Researcher: The target is a c-type cytochrome from Chengkuizengella, or possibly one domain of it, and the binder is a nanobody.

Target sequence: MSKMKKVFIIISLITIFTTACGDNNNVSEENQTSTAVDKNSPAYEIYQQNGCISCHGTDLEGKMGSLTNLQDVGARLNEDEIKNTLLNGKTGTVMPAYGESLSEEDIDTLTSWLSENQ

Starting nanobody: QVQLVESGGGLVRPGGSLRLSCAASGSNFSSYVMGWYRQAPGKQRELVARIYTSGSTKYADSVKGRFTISRDNAKNAVYLQMNSLKPEDTAVYYCNAIHALDPDDKYWGQGTQVTVSS

This is the structural model for those sequences.
């Protein structure tokens, strides 16, 4: 009586929990090639929450012509130039200044992240 | 319209040096970020060194301390001094120009072969 009861419980428990653990072994399709953006990063959260997507796009592709494309911005501007653009905006454009509305830490997080886009 | 012509590649022994040159034709050279990329057989093209319009530089970790990028805006030229060469540096080296403000305004040279071999 006790041996059959133990075997039944062990089989039942193993079956239930092995299904839940299988999701952690999923090979993510997020292993994307050259244009993939990590949308779960702290930098992307700042980017999304501050309205940057409306002009620069969900994938940094630029929505207001090629001059708003950020996919290679680190190949064109160094970190100091990117930071200055975030702090002060771009004169003569609709790119706003964020120096008064974002913390220095958030500006540095965006700057480092954008500079990695090569 | 910009055209880029690389020179200075060749065969060199491990520990040797080479100096690559890239001559750029066209106007407004000082507005372009200049770079050297390389592609070894069976590998993807990778950044080696970049020099921004400000004169600031960026290097791949594998070449830091051995390679030096420089530019001469009066001669429309960019250079790569390669010291302490290793077999792993064997690749085709490409000159690249990207306009600092316009991501669609970019150019590649045809490449120069560097071979580091006994």
């Amino acid at each position: 009586m006790s041996k059959m009861k133990k075997v039944f419980i062990i089989i039942s428990l193993i079956t239930i929990f092995t299904t839940a653990c299988g999701d952690n072994n999923n090979v993510s399709e997020e292993n994307q090639t050259s244009t993939a953006v990590d949308k779960n990063s702290p930098a992307y959260e700042i980017y999304q929450q501050n309205g940057c997507i409306s002009c620069h796009g969900t994938d940094l592709e630029g929505k207001m012509g090629s001059l708003t494309n950020l996919q290679d911005v680190g190949a064109r501007l160094n970190e100091d130039e990117i930071k200055n653009t975030l702090l002060n905006g771009k004169t003569g454009t609709v790119m706003p200044a964020y120096g008064e509305s974002l913390s220095e830490e958030d500006i540095d997080t965006l700057t480092s992240w954008l500079s990695e886009n090569q | 319209q910009v055209q880029l012509v690389e020179s200075g590649g060749g065969l060199v022994r491990p520990g040797g040096s080479l100096r690559l040159s890239c001559a750029a034709s066209g106007s407004n050279f000082s507005s372009y970020v200049m770079g050297w990329y390389r592609q070894a057989p069976g590998k993807q093209r990778e950044l080696v060194a970049r020099i921004y319009t400000s004169g600031s530089t960026k290097y791949a970790d594998s070449v830091k301390g051995r390679f030096t990028i420089s530019r001469d805006n009066a001669k429309n030229a960019v250079y790569l001094q390669m010291n302490s060469l290793k077999p792993e540096d064997t690749a085709v080296y490409y000159c690249n120009a990207i306009h600092a403000l316009d991501p669609d305004d970019k150019y590649w040279g045809q490449g120069t072969q560097v071979t580091v071999s006994s």

Where does the nanobody sit?

Modeller: On a patch of helices and loops around target Arg76, which all three CDRs touch. Numbering is sequential along each chain and follows no antibody scheme. All structures and outcomes here are computed predictions, and real binding may differ.

Researcher: Does D104I, in the binder's CDR3, improve recognition of the target?

Modeller: No, predicted recognition is about the same. Binder Asp104 hydrogen-bonds to target Ser66, whereas isoleucine simply rests against it. Binder Asp102 picks up a hydrogen bond to that serine, which may compensate. The starting design remains the incumbent, the best so far and the basis of the next mutant.

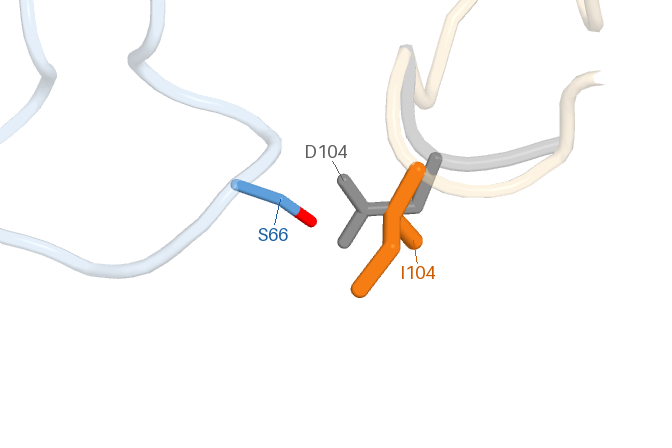
D104I beside target Ser66, with the old side chain in gray, the new one in orange and the target in blue. Only one of the repeated predictions is pictured each time, with dashes for its possible hydrogen bonds; the text counts only contacts that most of the models share.

Researcher: True or false: Y52D, in CDR2, would impair recognition.

Modeller: True, predicted recognition is severely impaired. Binder Tyr52 hydrogen-bonds to the backbone of target Gly74 and lies against Arg76, Leu77 and Asn78. With aspartate, the nanobody cannot be placed reliably. A short, charged side chain probably cannot replace the ring's broad surface or reach that backbone.

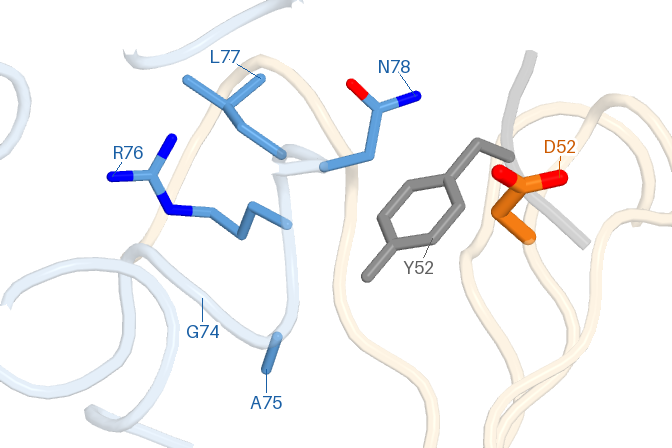
Y52D with target residues Gly74 to Asn78.

Researcher: Does Y52S weaken or strengthen the association?

Modeller: It is predicted to weaken it greatly, and no dependable binding geometry emerges. Serine has a hydroxyl, like tyrosine, but holds it much nearer the binder's backbone. Since serine is neutral, aspartate's charge is unlikely to be the whole problem at this position.

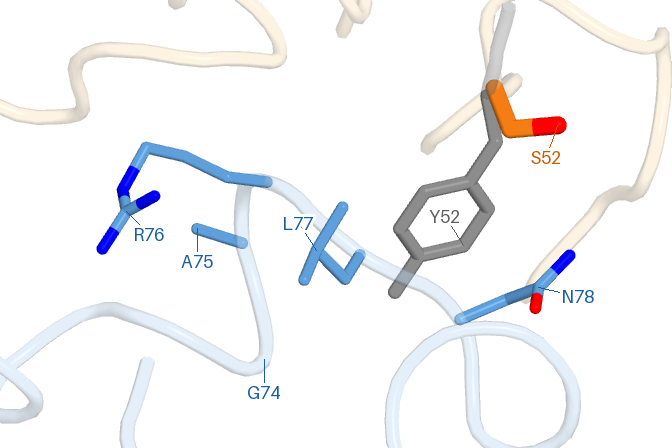
Y52S laid onto the incumbent's pose, with target residues Gly74 to Asn78.

Researcher: Is binding enhanced by D104N?

Modeller: No, modelled binding is essentially unaltered, and the incumbent stays. Asparagine is close to aspartate in size but uncharged, and it only grazes target Ser66, without the hydrogen bond. Together with D104I, this suggests that binder position 104 needs neither that charge nor that bond.

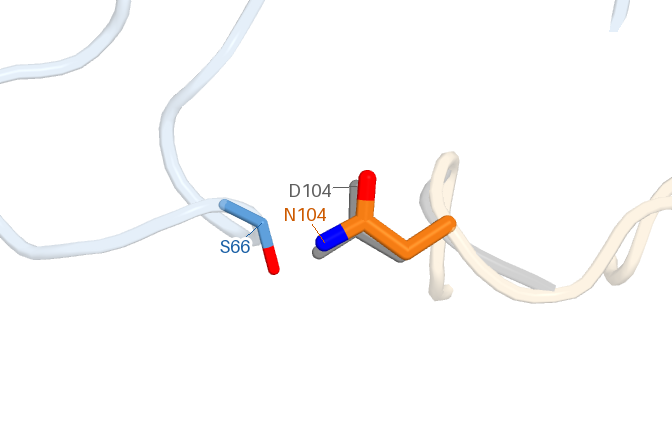
D104N beside target Ser66.

Researcher: Will the target be bound less tightly after S56A, in CDR2?

Modeller: No, it is expected to be held about as tightly. Removing the hydroxyl of binder Ser56 removes its hydrogen bond to target Asn78, which alanine hardly reaches. That bond seems dispensable, perhaps because binder Ser54 also engages Asn78. The substitution is not kept.

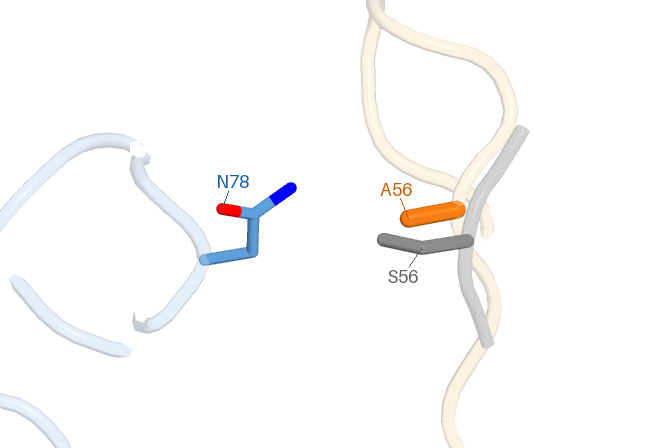
S56A beside target Asn78.

Researcher: Which way does affinity move with Y52I?

Modeller: Sharply downward, in the prediction. Isoleucine is hydrophobic, yet the mutant has no credible placement on the target. Its branched shape presumably cannot imitate a flat ring lying along target Arg76 to Asn78, and it has no hydroxyl to offer Gly74.

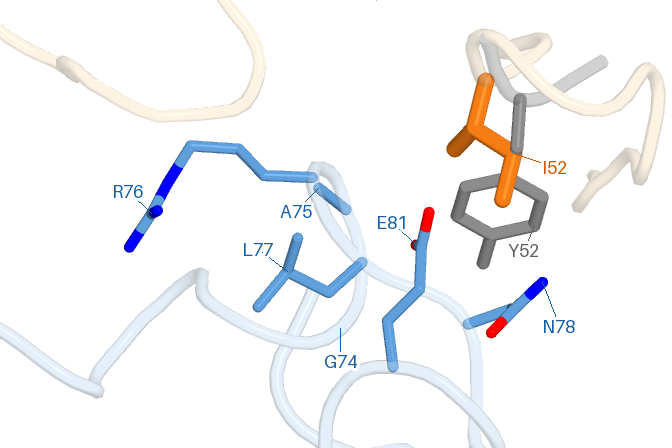
Y52I with target residues Gly74 to Asn78 and Glu81.

Researcher: Does V33I, in CDR1, confer better recognition?

Modeller: No, computed recognition is far worse. Binder Val33 sits against target Arg76, and with isoleucine the arrangement of the complex becomes uncertain. The substitution adds just a methylene group, so the space beside Arg76 may be tight, though there is no reliable structure to show a clash.

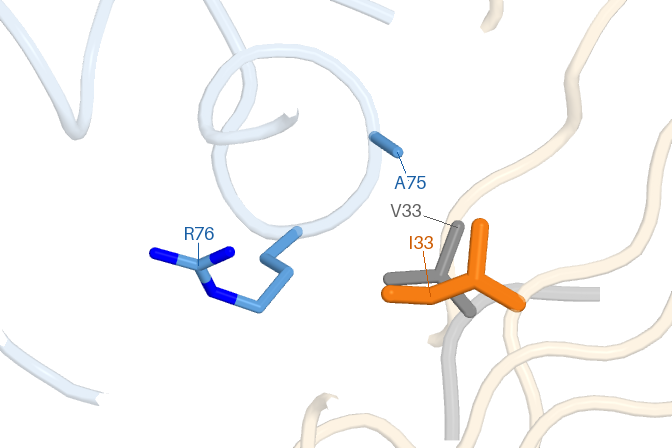
V33I with target Ala75 and Arg76.

Researcher: True or false: T53D, in CDR2, would impair recognition.

Modeller: False, predicted recognition holds steady. Binder Thr53 only brushes target Glu81, and aspartate puts a like charge near it. Binder Ala100 loses its backbone hydrogen bond to target Arg76, and binder Asp102 leaves target Leu67, while binder Lys58 gains a hydrogen bond to the backbone of target Ser115. These shifts may offset each other. The incumbent is unchanged.

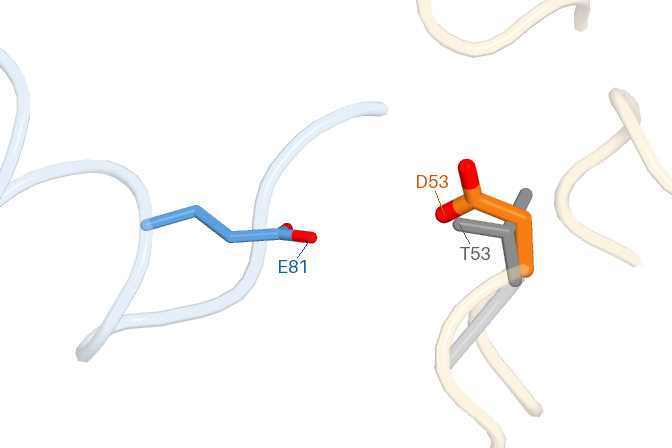
T53D beside target Glu81.

Researcher: Does I98L, in CDR3, weaken or strengthen the association?

Modeller: It strengthens the predicted association, and this mutant becomes the incumbent. Binder Ile98 touches target Arg76, while leucine reaches Ala75 as well. The two are isomers, but leucine branches farther from the backbone, which seems to suit this helical surface. Binder Asp102 also gains a hydrogen bond to target Ser66.

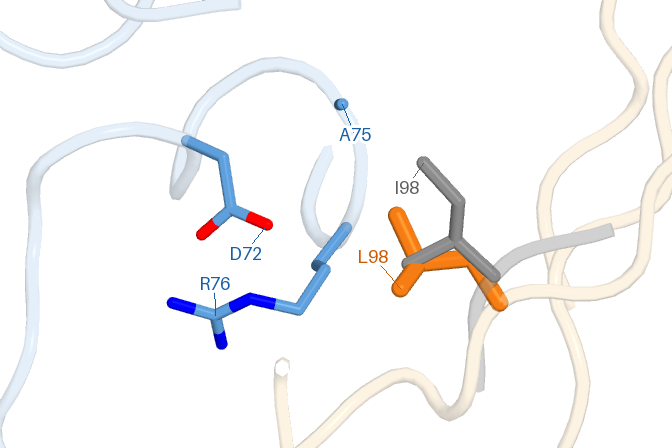
I98L with target Asp72, Ala75 and Arg76.

Researcher: Is binding enhanced by S54T, in CDR2?

Modeller: Yes, modelled binding is enhanced. Threonine preserves the hydrogen bond that binder Ser54 makes to target Asn78 and also nestles against target Glu81. Its extra methyl group probably adds useful surface at no cost to the hydroxyl. The incumbent now carries I98L and S54T.

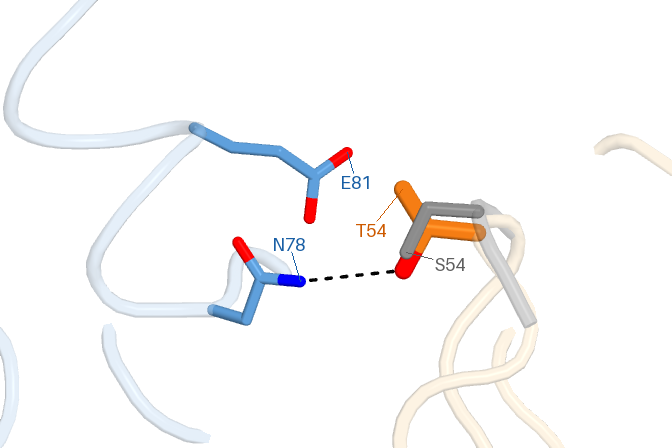
S54T with target Asn78 and Glu81.

Researcher: On this background, will the target be bound less tightly after Y52S?

Modeller: Yes, far less tightly, according to the prediction. Binder Tyr52 still spans target Gly74 and Arg76 to Asn78 in the incumbent, and serine again leaves the nanobody without a convincing position. The gains at binder positions 54 and 98 apparently cannot make up for losing the tyrosine.

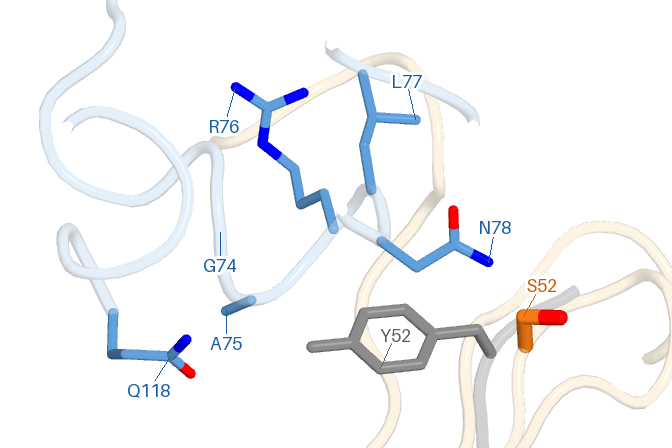
Y52S with target residues Gly74 to Asn78 and Gln118.

Researcher: Which way does affinity move with the reversion L98I?

Modeller: Predicted affinity falls, so leucine stays. Isoleucine retains target Arg76 but gives up Ala75. Target Ser66 also loses its hydrogen bond from binder Asp102 and its close contact with binder Asp104. This largely mirrors I98L and suggests that position 98 influences how the rest of CDR3 settles.

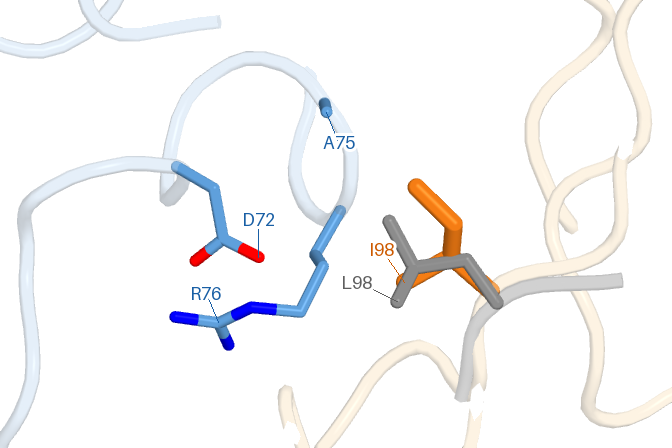
L98I with target Asp72, Ala75 and Arg76.

Researcher: Does T54K improve recognition?

Modeller: No, recognition is expected to worsen. Lysine could in principle pair with target Glu81, but it merely skims it and lacks threonine's hydrogen bond to target Asn78. The same Ser66 contacts disappear as with L98I. A long, flexible side chain seems to fit poorly here, even with an opposite charge nearby.

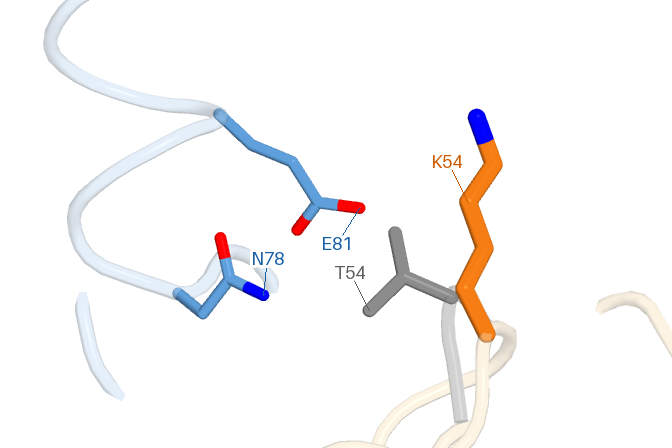
T54K with target Asn78 and Glu81.

Researcher: True or false: R50Y, in CDR2, would impair recognition.

Modeller: True, and the predicted loss is large. Binder Arg50 lies against target Ala75 and hydrogen-bonds to target Gln118, while the tyrosine mutant yields no trustworthy complex. A rigid ring may be unable to follow arginine's path, although this substitution cannot separate the effects of shape and charge.

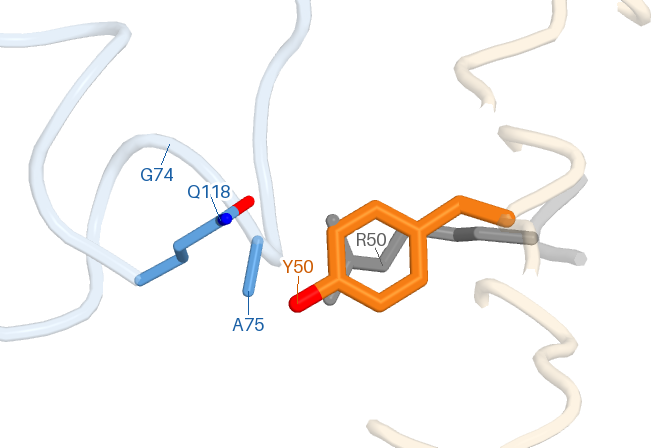
R50Y with target Gly74, Ala75 and Gln118.

Researcher: Does L101D, in CDR3, weaken or strengthen the association?

Modeller: It strengthens the computed association. Binder Leu101 makes only glancing contact with target Leu67, Arg76 and Lys90, whereas aspartate forms a salt bridge with Lys90. The gain plausibly comes from trading an underused hydrophobic group for a complementary charge. L101D joins I98L and S54T in the incumbent.

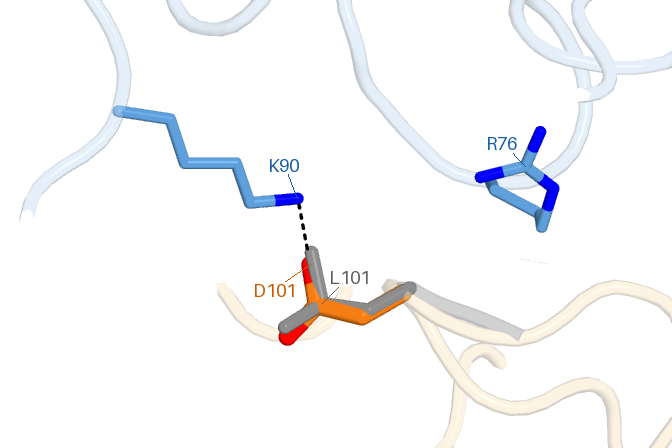
L101D with target Arg76 and Lys90.

Researcher: Is binding enhanced by T54V?

Modeller: No, predicted binding is much the same, so threonine stays. Valine has a similar shape without the hydroxyl, and it keeps the contact with target Glu81 while losing the hydrogen bond to Asn78. Binder Pro103 also comes up against target Asn69. Considering serine and lysine too, a compact, branched shape at position 54 may matter more than the hydrogen bond.

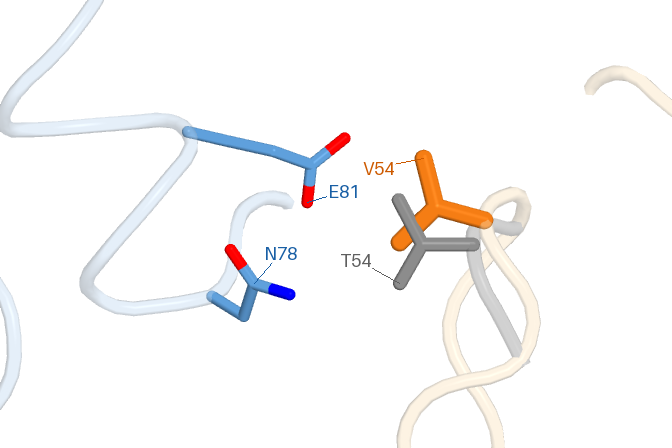
T54V with target Asn78 and Glu81.

Researcher: Will the target be bound less tightly after D102E, in CDR3?

Modeller: Yes, looser binding is predicted, and aspartate is retained. Binder Asp102 hydrogen-bonds to target Ser66 and leans on Leu67, while glutamate keeps only the Leu67 contact. The charge is the same, so the extra methylene probably carries the carboxylate out of position for the serine.

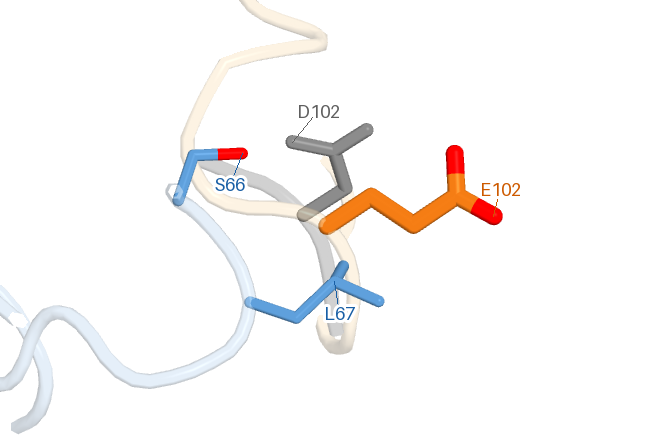
D102E with target Ser66 and Leu67.

Researcher: Which way does affinity move with L98H?

Modeller: Downward, as modelled. Histidine still touches target Arg76 and now contacts and hydrogen-bonds to Asp72, but it loses Ala75. Binder Lys106 gains a salt bridge to target Asp72, and binder Pro103 meets target Leu67, while binder Asp102 loses its hydrogen bond to target Ser66. The new contacts apparently do not repay those lost at Ala75 and Ser66, which isoleucine also forfeits.

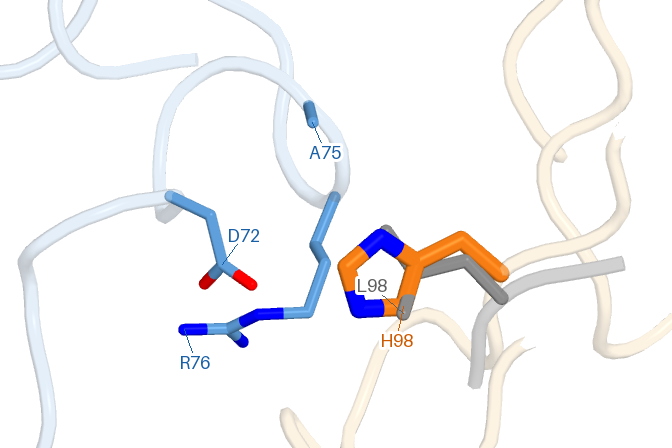
L98H with target Asp72, Ala75 and Arg76.

Researcher: Which design is best overall?

Modeller: The incumbent carrying S54T, I98L and L101D. It is predicted to bind far better than the starting nanobody, with moderate confidence in the interface.

Final nanobody: QVQLVESGGGLVRPGGSLRLSCAASGSNFSSYVMGWYRQAPGKQRELVARIYTTGSTKYADSVKGRFTISRDNAKNAVYLQMNSLKPEDTAVYYCNALHADDPDDKYWGQGTQVTVSS

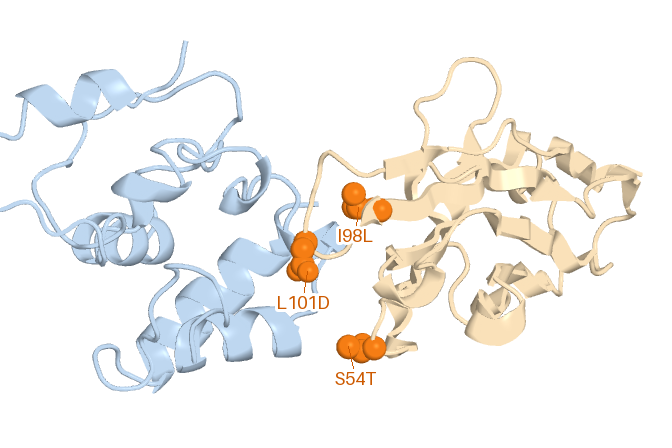
The whole final complex, with the target pale blue, the binder pale orange and the side chains from S54T, I98L and L101D as orange spheres.

Researcher: What does this target want from a binder?

Modeller: The predictions favor a close fit around target Gly74 to Asn78. On the binder, that means tyrosine at 52 for its ring and hydroxyl, arginine at 50 reaching target Gln118, a small valine at 33 against target Arg76, and leucine at 98 covering target Ala75 and Arg76. Around that core, they favor threonine or valine at 54 against target Glu81, aspartate at 101 facing target Lys90, and aspartate at 102 bonding to target Ser66.

Binder positions 53, 56 and 104 tolerate the substitutions tried, without benefit. The predictions argue against aspartate, serine or isoleucine at 52, tyrosine at 50, lysine at 54 and histidine at 98. They also disfavor V33I, L98I and D102E, so even a conservative change in length or branching deserves caution where the binder already fits.